# Reshaping a minibinder for LptB

Target sequence: MAVIQATGLRKQYGSREVVCGVSLNVKQGEIVGLLGPNGAGKTTTFYMLIGIVKPNAGEVQLDDLSISDWPLHERARIGLSYLPQESSVFKKLTVTQNLQMILEHVGLSKKAQQARAQELLEEFGITHIADSYAMHLSGGERRRLEIARALIRAPKFILLDEPFAGIDPLAVDDIQEIIKKLRDKGIGVLISDHNVRETLNICDRAYLVYEGRVILEGTPEAIVADPKARSVYLGEGFCL

Starting binder sequence: DIEKEFKEAVKELAKREGEELGREVLELRKEAKKLYKNEEDYEDFLRAFKPLVRMGLVNPAIKFLKKFLKHLQ

Predicted complex (target, then binder):
Amino acid sequence: MAVIQATGLRKQYGSREVVCGVSLNVKQGEIVGLLGPNGAGKTTTFYMLIGIVKPNAGEVQLDDLSISDWPLHERARIGLSYLPQESSVFKKLTVTQNLQMILEHVGLSKKAQQARAQELLEEFGITHIADSYAMHLSGGERRRLEIARALIRAPKFILLDEPFAGIDPLAVDDIQEIIKKLRDKGIGVLISDHNVRETLNICDRAYLVYEGRVILEGTPEAIVADPKARSVYLGEGFCL
Amino acid sequence: DIEKEFKEAVKELAKREGEELGREVLELRKEAKKLYKNEEDYEDFLRAFKPLVRMGLVNPAIKFLKKFLKHLQ
Repeated sequence: MAVIQATGLRKQYGSREVVCGVSLNVKQGEIVGLLGPNGAGKTTTFYMLIGIVKPNAGEVQLDDLSISDWPLHERARIGLSYLPQESSVFKKLTVTQNLQMILEHVGLSKKAQQARAQELLEEFGITHIADSYAMHLSGGERRRLEIARALIRAPKFILLDEPFAGIDPLAVDDIQEIIKKLRDKGIGVLISDHNVRETLNICDRAYLVYEGRVILEGTPEAIVADPKARSVYLGEGFCL
Repeated sequence: DIEKEFKEAVKELAKREGEELGREVLELRKEAKKLYKNEEDYEDFLRAFKPLVRMGLVNPAIKFLKKFLKHLQ
């Protein structure tokens, strides 16, 4: 089973060091939360794992392979996939066409591409809207399509940027169930989201980042019980 | 403002993955701007394309979108 490993990541912008020696890992088949208040270094850490931000120090590895200097598309080729917060579906293309856009590049025959598209549509419960233009999708349906599309390259890891942001509260449970399905498929999932309760309800363990450092790692239960986590992030009255 | 955000994403792409790829993406943007009949449809195109640039899915997206935009002619 593969592991993403970050070791001693540092990032400085001008005189301000935003990430001050962060280490973490994500294993295939687990959901890991990356938590912390605004300005704690959470987003910068996340972007260094994705390859959008280059670290000033430290290393990102997939197993024993250093990928710290690799561009986004090369990380994707070895199984590290990223799903941004922004909607990425083309509204004037159908649901199937949004999948076909990626499927045409993965070295499959046209027949195999069609079979793969149908498999993804069925797995994510969107077969009934396969011929609909994406402009007509609900927020939850759109997110399902985006995640289904991310699976086309058979990733080992999916890094989710704010997956609960802007999602109708009624649709949050659906997104949580999809993320659990990714884990159950043996995919390692990293979530960075400001919605703490929604994240803690589905992750297997989490890292709490504060003032550029990891101050706690543990299960959701251990995080919620920790006096420092309650003091600096969750609030004393927080309950799952 | 989406056009500014898109151009920034392409500049970052070009720095990390090459100026030729960045140029191809900007040329596709120019083609889309000419072919879409109204500003809203063009901006929606950019909103969908920008995250794909950040996801590292640029090369498959370019090939498909070039074919799609030709169909709009």

The target is LptB, the ATP-binding protein of the bacterial lipopolysaccharide export system. The site combines a hydrophobic patch (Phe90, Leu93, Met101, Ile102) with charged residues such as Glu86, Lys91 and Lys92. The 73-residue binder meets it mainly through helices 3 and 4, while helix 1 lies near target Pro71 and His73.

Nothing here was measured: all structures and effects on binding are a model's predictions. Each mutant is built on, and compared with, the best design so far, called the template.

## Mutant 1

What comes of Tyr36 to Phe, Pro51 to His and Gly56 to Met? Tyr36 has no stable partner, Pro51 lies against target Pro84, Glu86 and Ser88, and Gly56 grazes target Leu72 and His73.

Prediction: The trio is expected to help and becomes the template. Phe36 reaches target Lys92, His51 keeps target Pro84 and Ser88, and Met56 meets target His73. The added packing may explain the gain, but no substitution can be singled out.

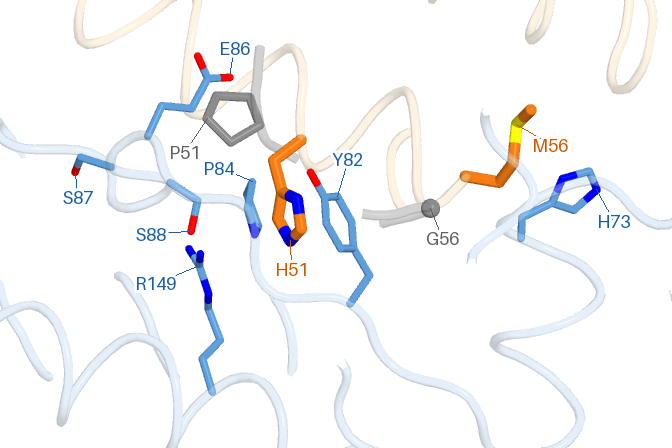
Pro51 to His and Gly56 to Met near target His73, Pro84 and Ser88, with old side chains gray, new ones orange and target residues blue. These views use one predicted model apiece and draw its polar contacts as dashes; the text counts only contacts that most of the models share.

## Mutant 2

How do Glu17 to Tyr and Leu65 to Ile fare? Glu17 forms a salt bridge with target Arg77, and Leu65 touches target Phe90 and Met101.

Prediction: They are expected to hurt, so the template stays. Tyr17 finds no lasting partner and Ile65 retains only Phe90. Either loss could be responsible.

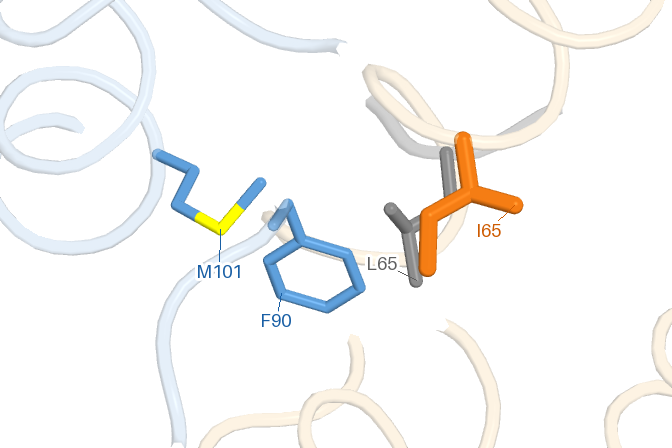
Leu65 to Ile beside target Phe90 and Met101.

## Mutant 3

What about His51 to Ala with Leu57 to Pro? His51 rests on target Pro84 and Ser88, and the loop residue Leu57 on target His105 and Arg153.

Prediction: This pair is expected to hurt and is dropped. The binder sits differently, with Ala51 on target Leu72 and Pro57 on target Ser88 and Phe90. Removing a ring and stiffening the loop may disfavor the earlier fit.

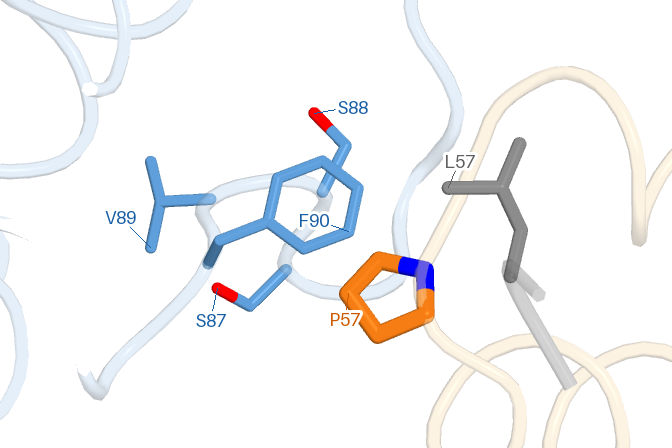
Leu57 to Pro near target Ser88 and Phe90, with the old binder laid onto the new pose.

## Mutant 4

His51 contacts target Pro84 and Ser88, and Phe68 contacts target Lys92 and Leu93. What follows from His51 to Asp and Phe68 to Val?

Prediction: They are expected to hurt badly and are discarded. The binder cannot be placed reliably. Aspartate may be repelled by target Glu86, while valine offers less surface for packing.

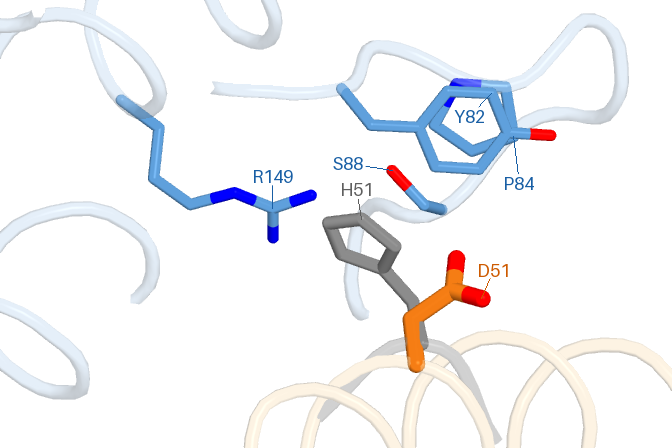
His51 to Asp near target Tyr82, Pro84 and Ser88.

## Mutant 5

Phe49, in helix 3, only brushes target Phe90. What does Phe49 to Met do?

Prediction: It is expected to make little difference, and Phe49 stays. Methionine does settle against Phe90, but one hydrophobic side chain seems to serve about as well as the other.

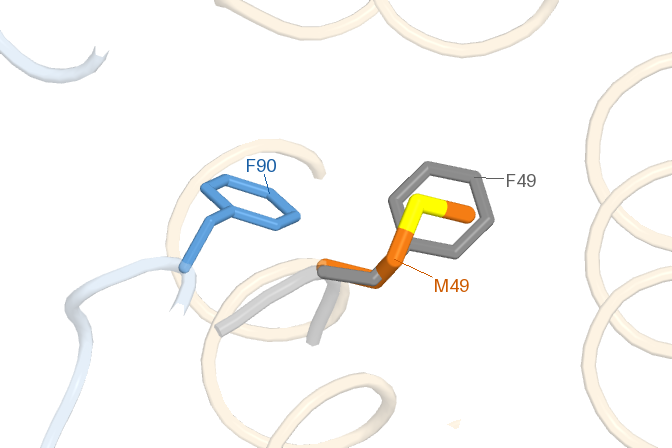
Phe49 to Met beside target Phe90.

## Mutant 6

What happens with Arg16 to Phe, Ala48 to Leu and Phe64 to His? Arg16 touches target Pro71 and His73, Ala48 lies against target Ser88, Val89 and Phe90, and Phe64 spans target Leu93, Gln97, Gln100, Met101 and Glu104.

Prediction: The combination is expected to hurt greatly and is not kept. No dependable binding mode emerges. Leucine may be too large for alanine's close fit, though the other substitutions could contribute.

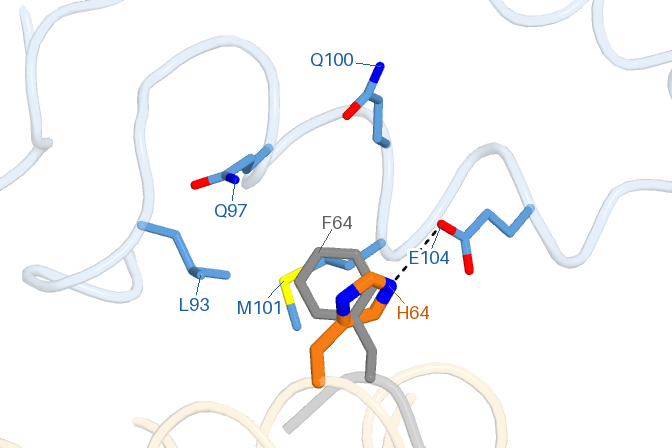
Phe64 to His near target Leu93, Gln97 and Met101.

## Mutant 7

How do Phe49 to Glu and Lys50 to Arg compare with the template? Phe49 skims target Phe90, and Lys50 pairs with the charge of target Glu86.

Prediction: Expected to hurt severely, they are left behind. The binder's placement becomes uncertain. Since arginine preserves the positive charge, the likelier cause is a carboxylate beside hydrophobic Phe90.

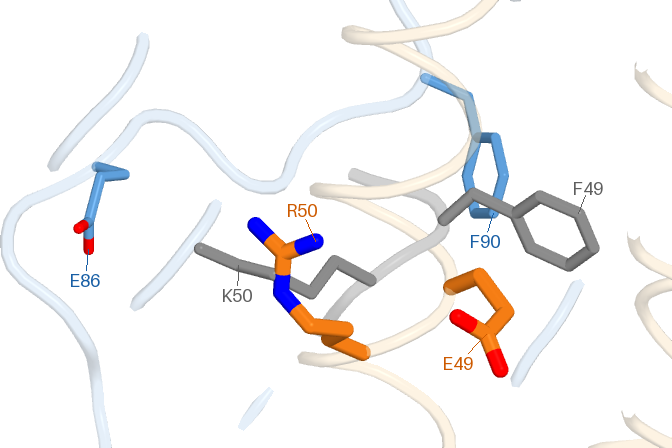
Lys50 to Arg and Phe49 to Glu beside target Glu86 and Phe90.

## Mutant 8

Leu52, in helix 3, touches target Phe90, while Asn59, in helix 4, has no regular partner. What comes of Leu52 to Phe and Asn59 to Glu?

Prediction: They are expected to help, and both enter the template. Phe52 reaches target Phe90, Met101, Ile102 and Arg149, whereas Glu59 just grazes target His105. The larger ring probably fills the hydrophobic patch better, although it is not tested alone.

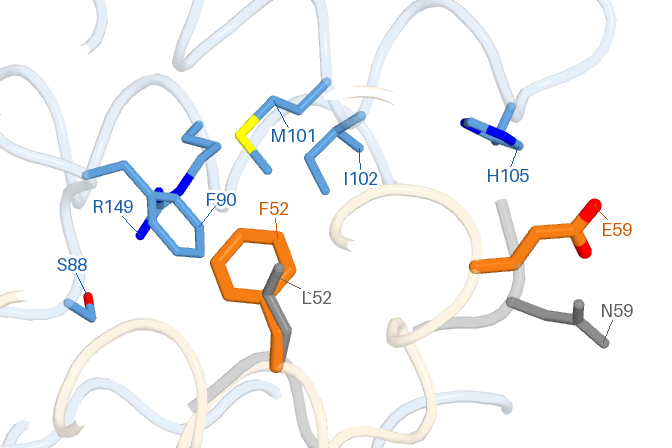
Leu52 to Phe and Asn59 to Glu among target Phe90, Met101, Ile102 and His105.

## Mutant 9

What about Arg47 to Lys, Phe52 to Tyr and Lys67 to Arg? Arg47 leans on target Glu86, Phe52 occupies the hydrophobic patch, and Lys67 forms a salt bridge with target Glu104.

Prediction: The set is expected to hurt, leaving the template unchanged. All three positions keep their partners, and Tyr52 adds a hydrogen bond to target Arg149, while binder Phe64 loses target Gln100. These contacts explain little, though burying a hydroxyl may cost more than its bond returns.

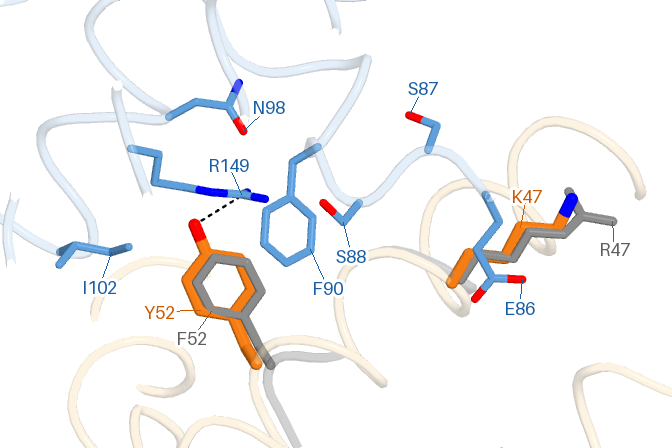
Phe52 to Tyr and Arg47 to Lys near target Glu86, Phe90 and Arg149.

## Mutant 10

Leu57, between helices 3 and 4, now rests on target Arg153. What does Leu57 to Gly do?

Prediction: It is expected to help and is carried forward. Gly57 hardly reaches target His73, but binder Glu17 gains a hydrogen bond to that residue and Arg54 meets target Ile52. Some other contacts lapse, including Phe52 with target Arg149. A more flexible loop may let the helices settle better.

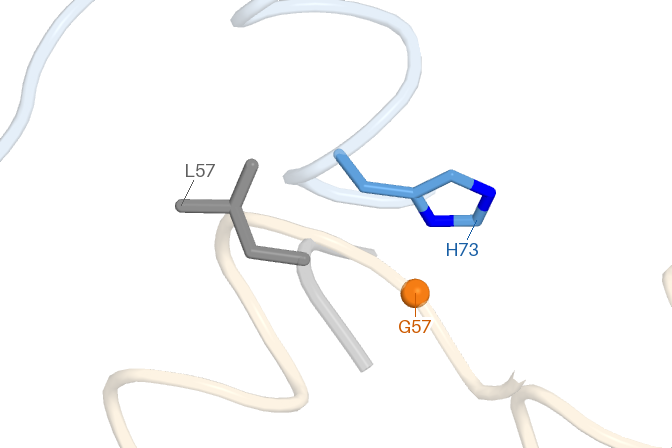
Leu57 to Gly near target His73, with the old binder laid onto the new pose.

## Mutant 11

How do Arg16 to Gln, Asp44 to Ser and Lys67 to Arg fare? The old residues form salt bridges with target Glu74, Lys91 and Glu104, respectively.

Prediction: No real change is expected, and the template stands. Gln16 hydrogen-bonds to the backbone of target Asp69, Ser44 still touches Lys91, and Arg67 keeps its bridge. The lost bridges may be worth little, or be offset by the new bond.

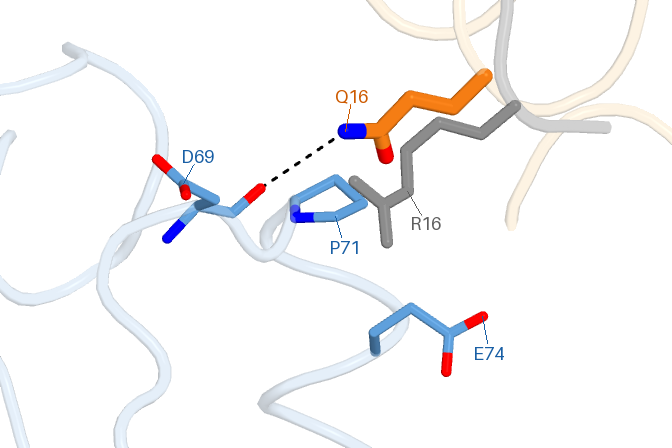
Arg16 to Gln near target Asp69, Pro71 and Glu74.

## Mutant 12

What follows from Glu40 to Lys and His51 to Pro? Glu40 makes no lasting contact, and His51 now lies against target Tyr82, Pro84 and Ser88.

Prediction: They are expected to hurt greatly and are dropped. The binder shifts, putting Pro51 on target His73 and Lys40 near target Lys54. Charge repulsion and lost histidine packing may both matter, but proline did fit the site in the starting design.

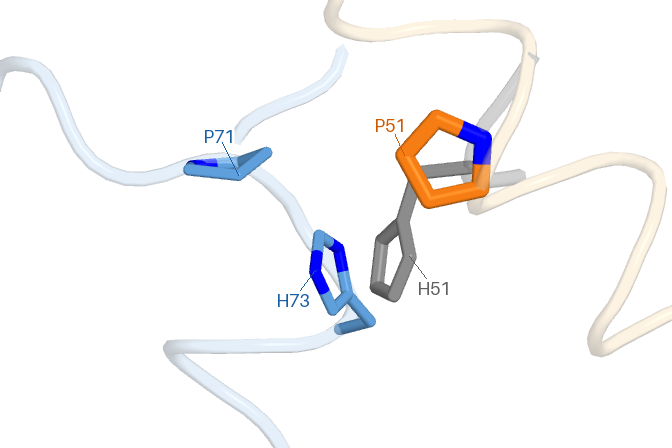
His51 to Pro near target Pro71 and His73, with the old binder laid onto the new pose.

## Mutant 13

Phe49 and Phe64 both now touch target Phe90, and Phe64 also meets target Met101. What happens with Phe49 to Leu and Phe64 to Gly?

Prediction: The pair is expected to help and joins the template. Leu49 only skims Phe90 and Gly64 only skims Met101, while Ala48 gains target Val89. The contacts do not clearly explain the gain; less bulk may let helix 3 seat better.

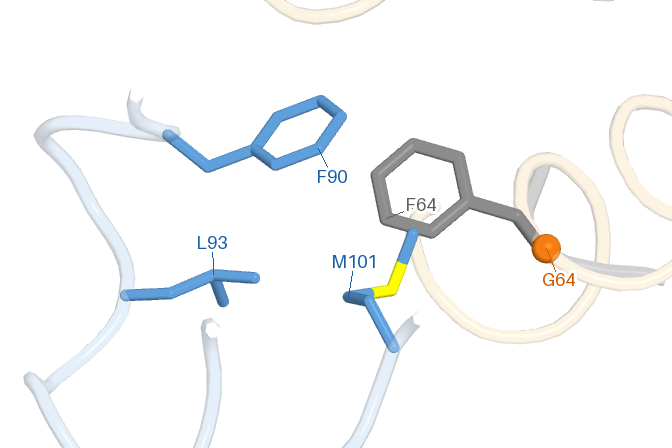
Phe64 to Gly near target Phe90, Leu93 and Met101.

## Mutant 14

What about Phe36 to Tyr, Met56 to Gly and Lys63 to Ser? Phe36 touches target Lys92, Met56 now covers target Ile102, His105 and Arg153, and Lys63 meets target His105.

Prediction: These substitutions are expected to hurt badly, and none is kept. No trustworthy complex results. Losing the methionine's packing is a plausible cause, though it is not isolated.

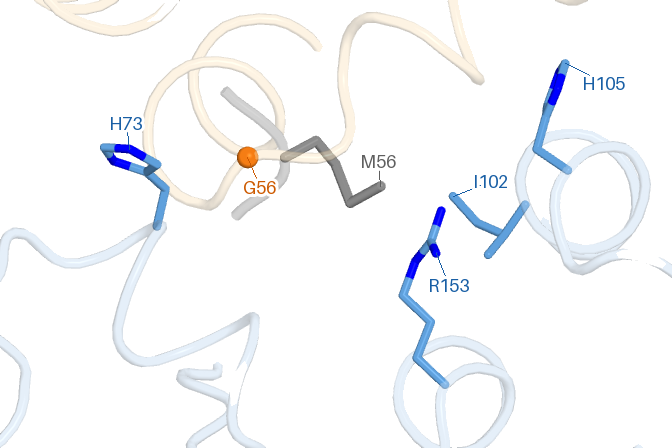
Met56 to Gly near target Ile102, His105 and Arg153.

## Mutant 15

What comes of Arg16 to Tyr and Glu43 to Lys? Arg16 touches target Pro71, bonds to the backbone of target Asp69 and pairs with target Glu74. Glu43 has no stable partner.

Prediction: The effect is expected to be neutral, so the template stays. Tyr16 keeps the Asp69 and Pro71 contacts, and Lys43 remains unengaged. The Glu74 salt bridge again looks dispensable.

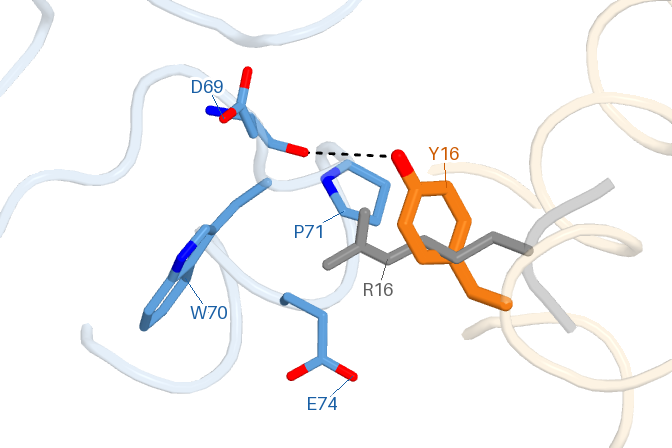
Arg16 to Tyr near target Asp69, Pro71 and Glu74.

## Mutant 16

Glu20, in helix 2, has no regular target contact, while Met56 lies against target Ile102, His105 and Arg153. How do Glu20 to Lys and Met56 to Gly fare?

Prediction: They are expected to hurt severely and are discarded. The binder has no reliable placement, as in mutant 14, which shares Gly56. That points to lost packing or an overly loose Gly56–Gly57 stretch, although the charge reversal may contribute.

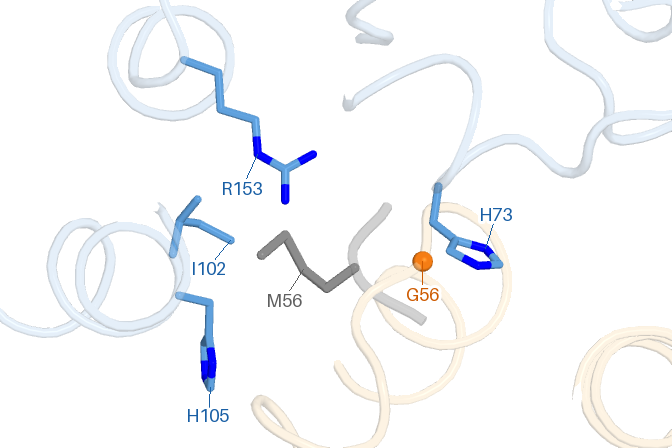
Met56 to Gly near target Ile102, His105 and Arg153, with the mutant laid onto the template's pose.

## What does LptB want from a binder?

The best design is mutant 13, predicted to be far better than the start. It carries Phe36, Leu49, His51, Phe52, Met56, Gly57, Glu59 and Gly64.

Final sequence: DIEKEFKEAVKELAKREGEELGREVLELRKEAKKLFKNEEDYEDFLRALKHFVRMMGVEPAIKGLKKFLKHLQ

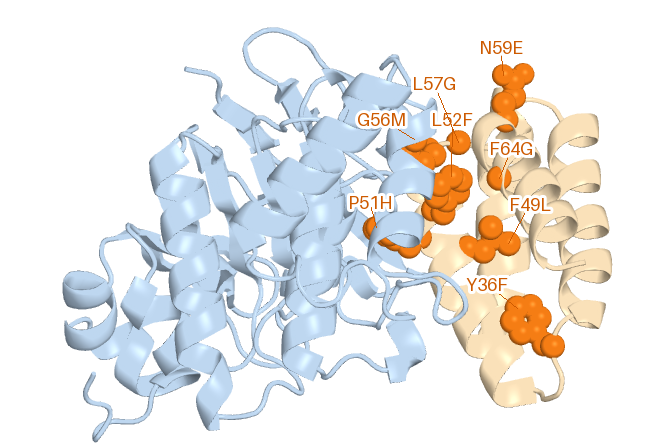
The final complex, with the target pale blue, the binder pale orange and side chains that differ from the start as orange spheres.

The predictions favor an interface carried by binder helix 3: small Ala48 against target Ser88 to Phe90, His51 on target Tyr82 and Pro84, aromatic Phe52 on target Phe90, Met101 and Ile102, and long, hydrophobic Met56 by target Ile102 and His105. Glycine at 57 is the only gain shown by a lone substitution, so the other preferences are inferred from combinations.

Around this core, binder Asp44, Lys50 and Lys67 complement target Lys91, Glu86 and Glu104, though serine appears tolerable at 44. Position 16 accepts arginine, glutamine or tyrosine, position 49 accepts several hydrophobic residues, and position 64 needs no large ring.

The predictions disfavor combinations that put an acid at 49 or 51, replace His51 with alanine or proline, enlarge Ala48, add a hydroxyl to Phe52 or remove the Met56 side chain.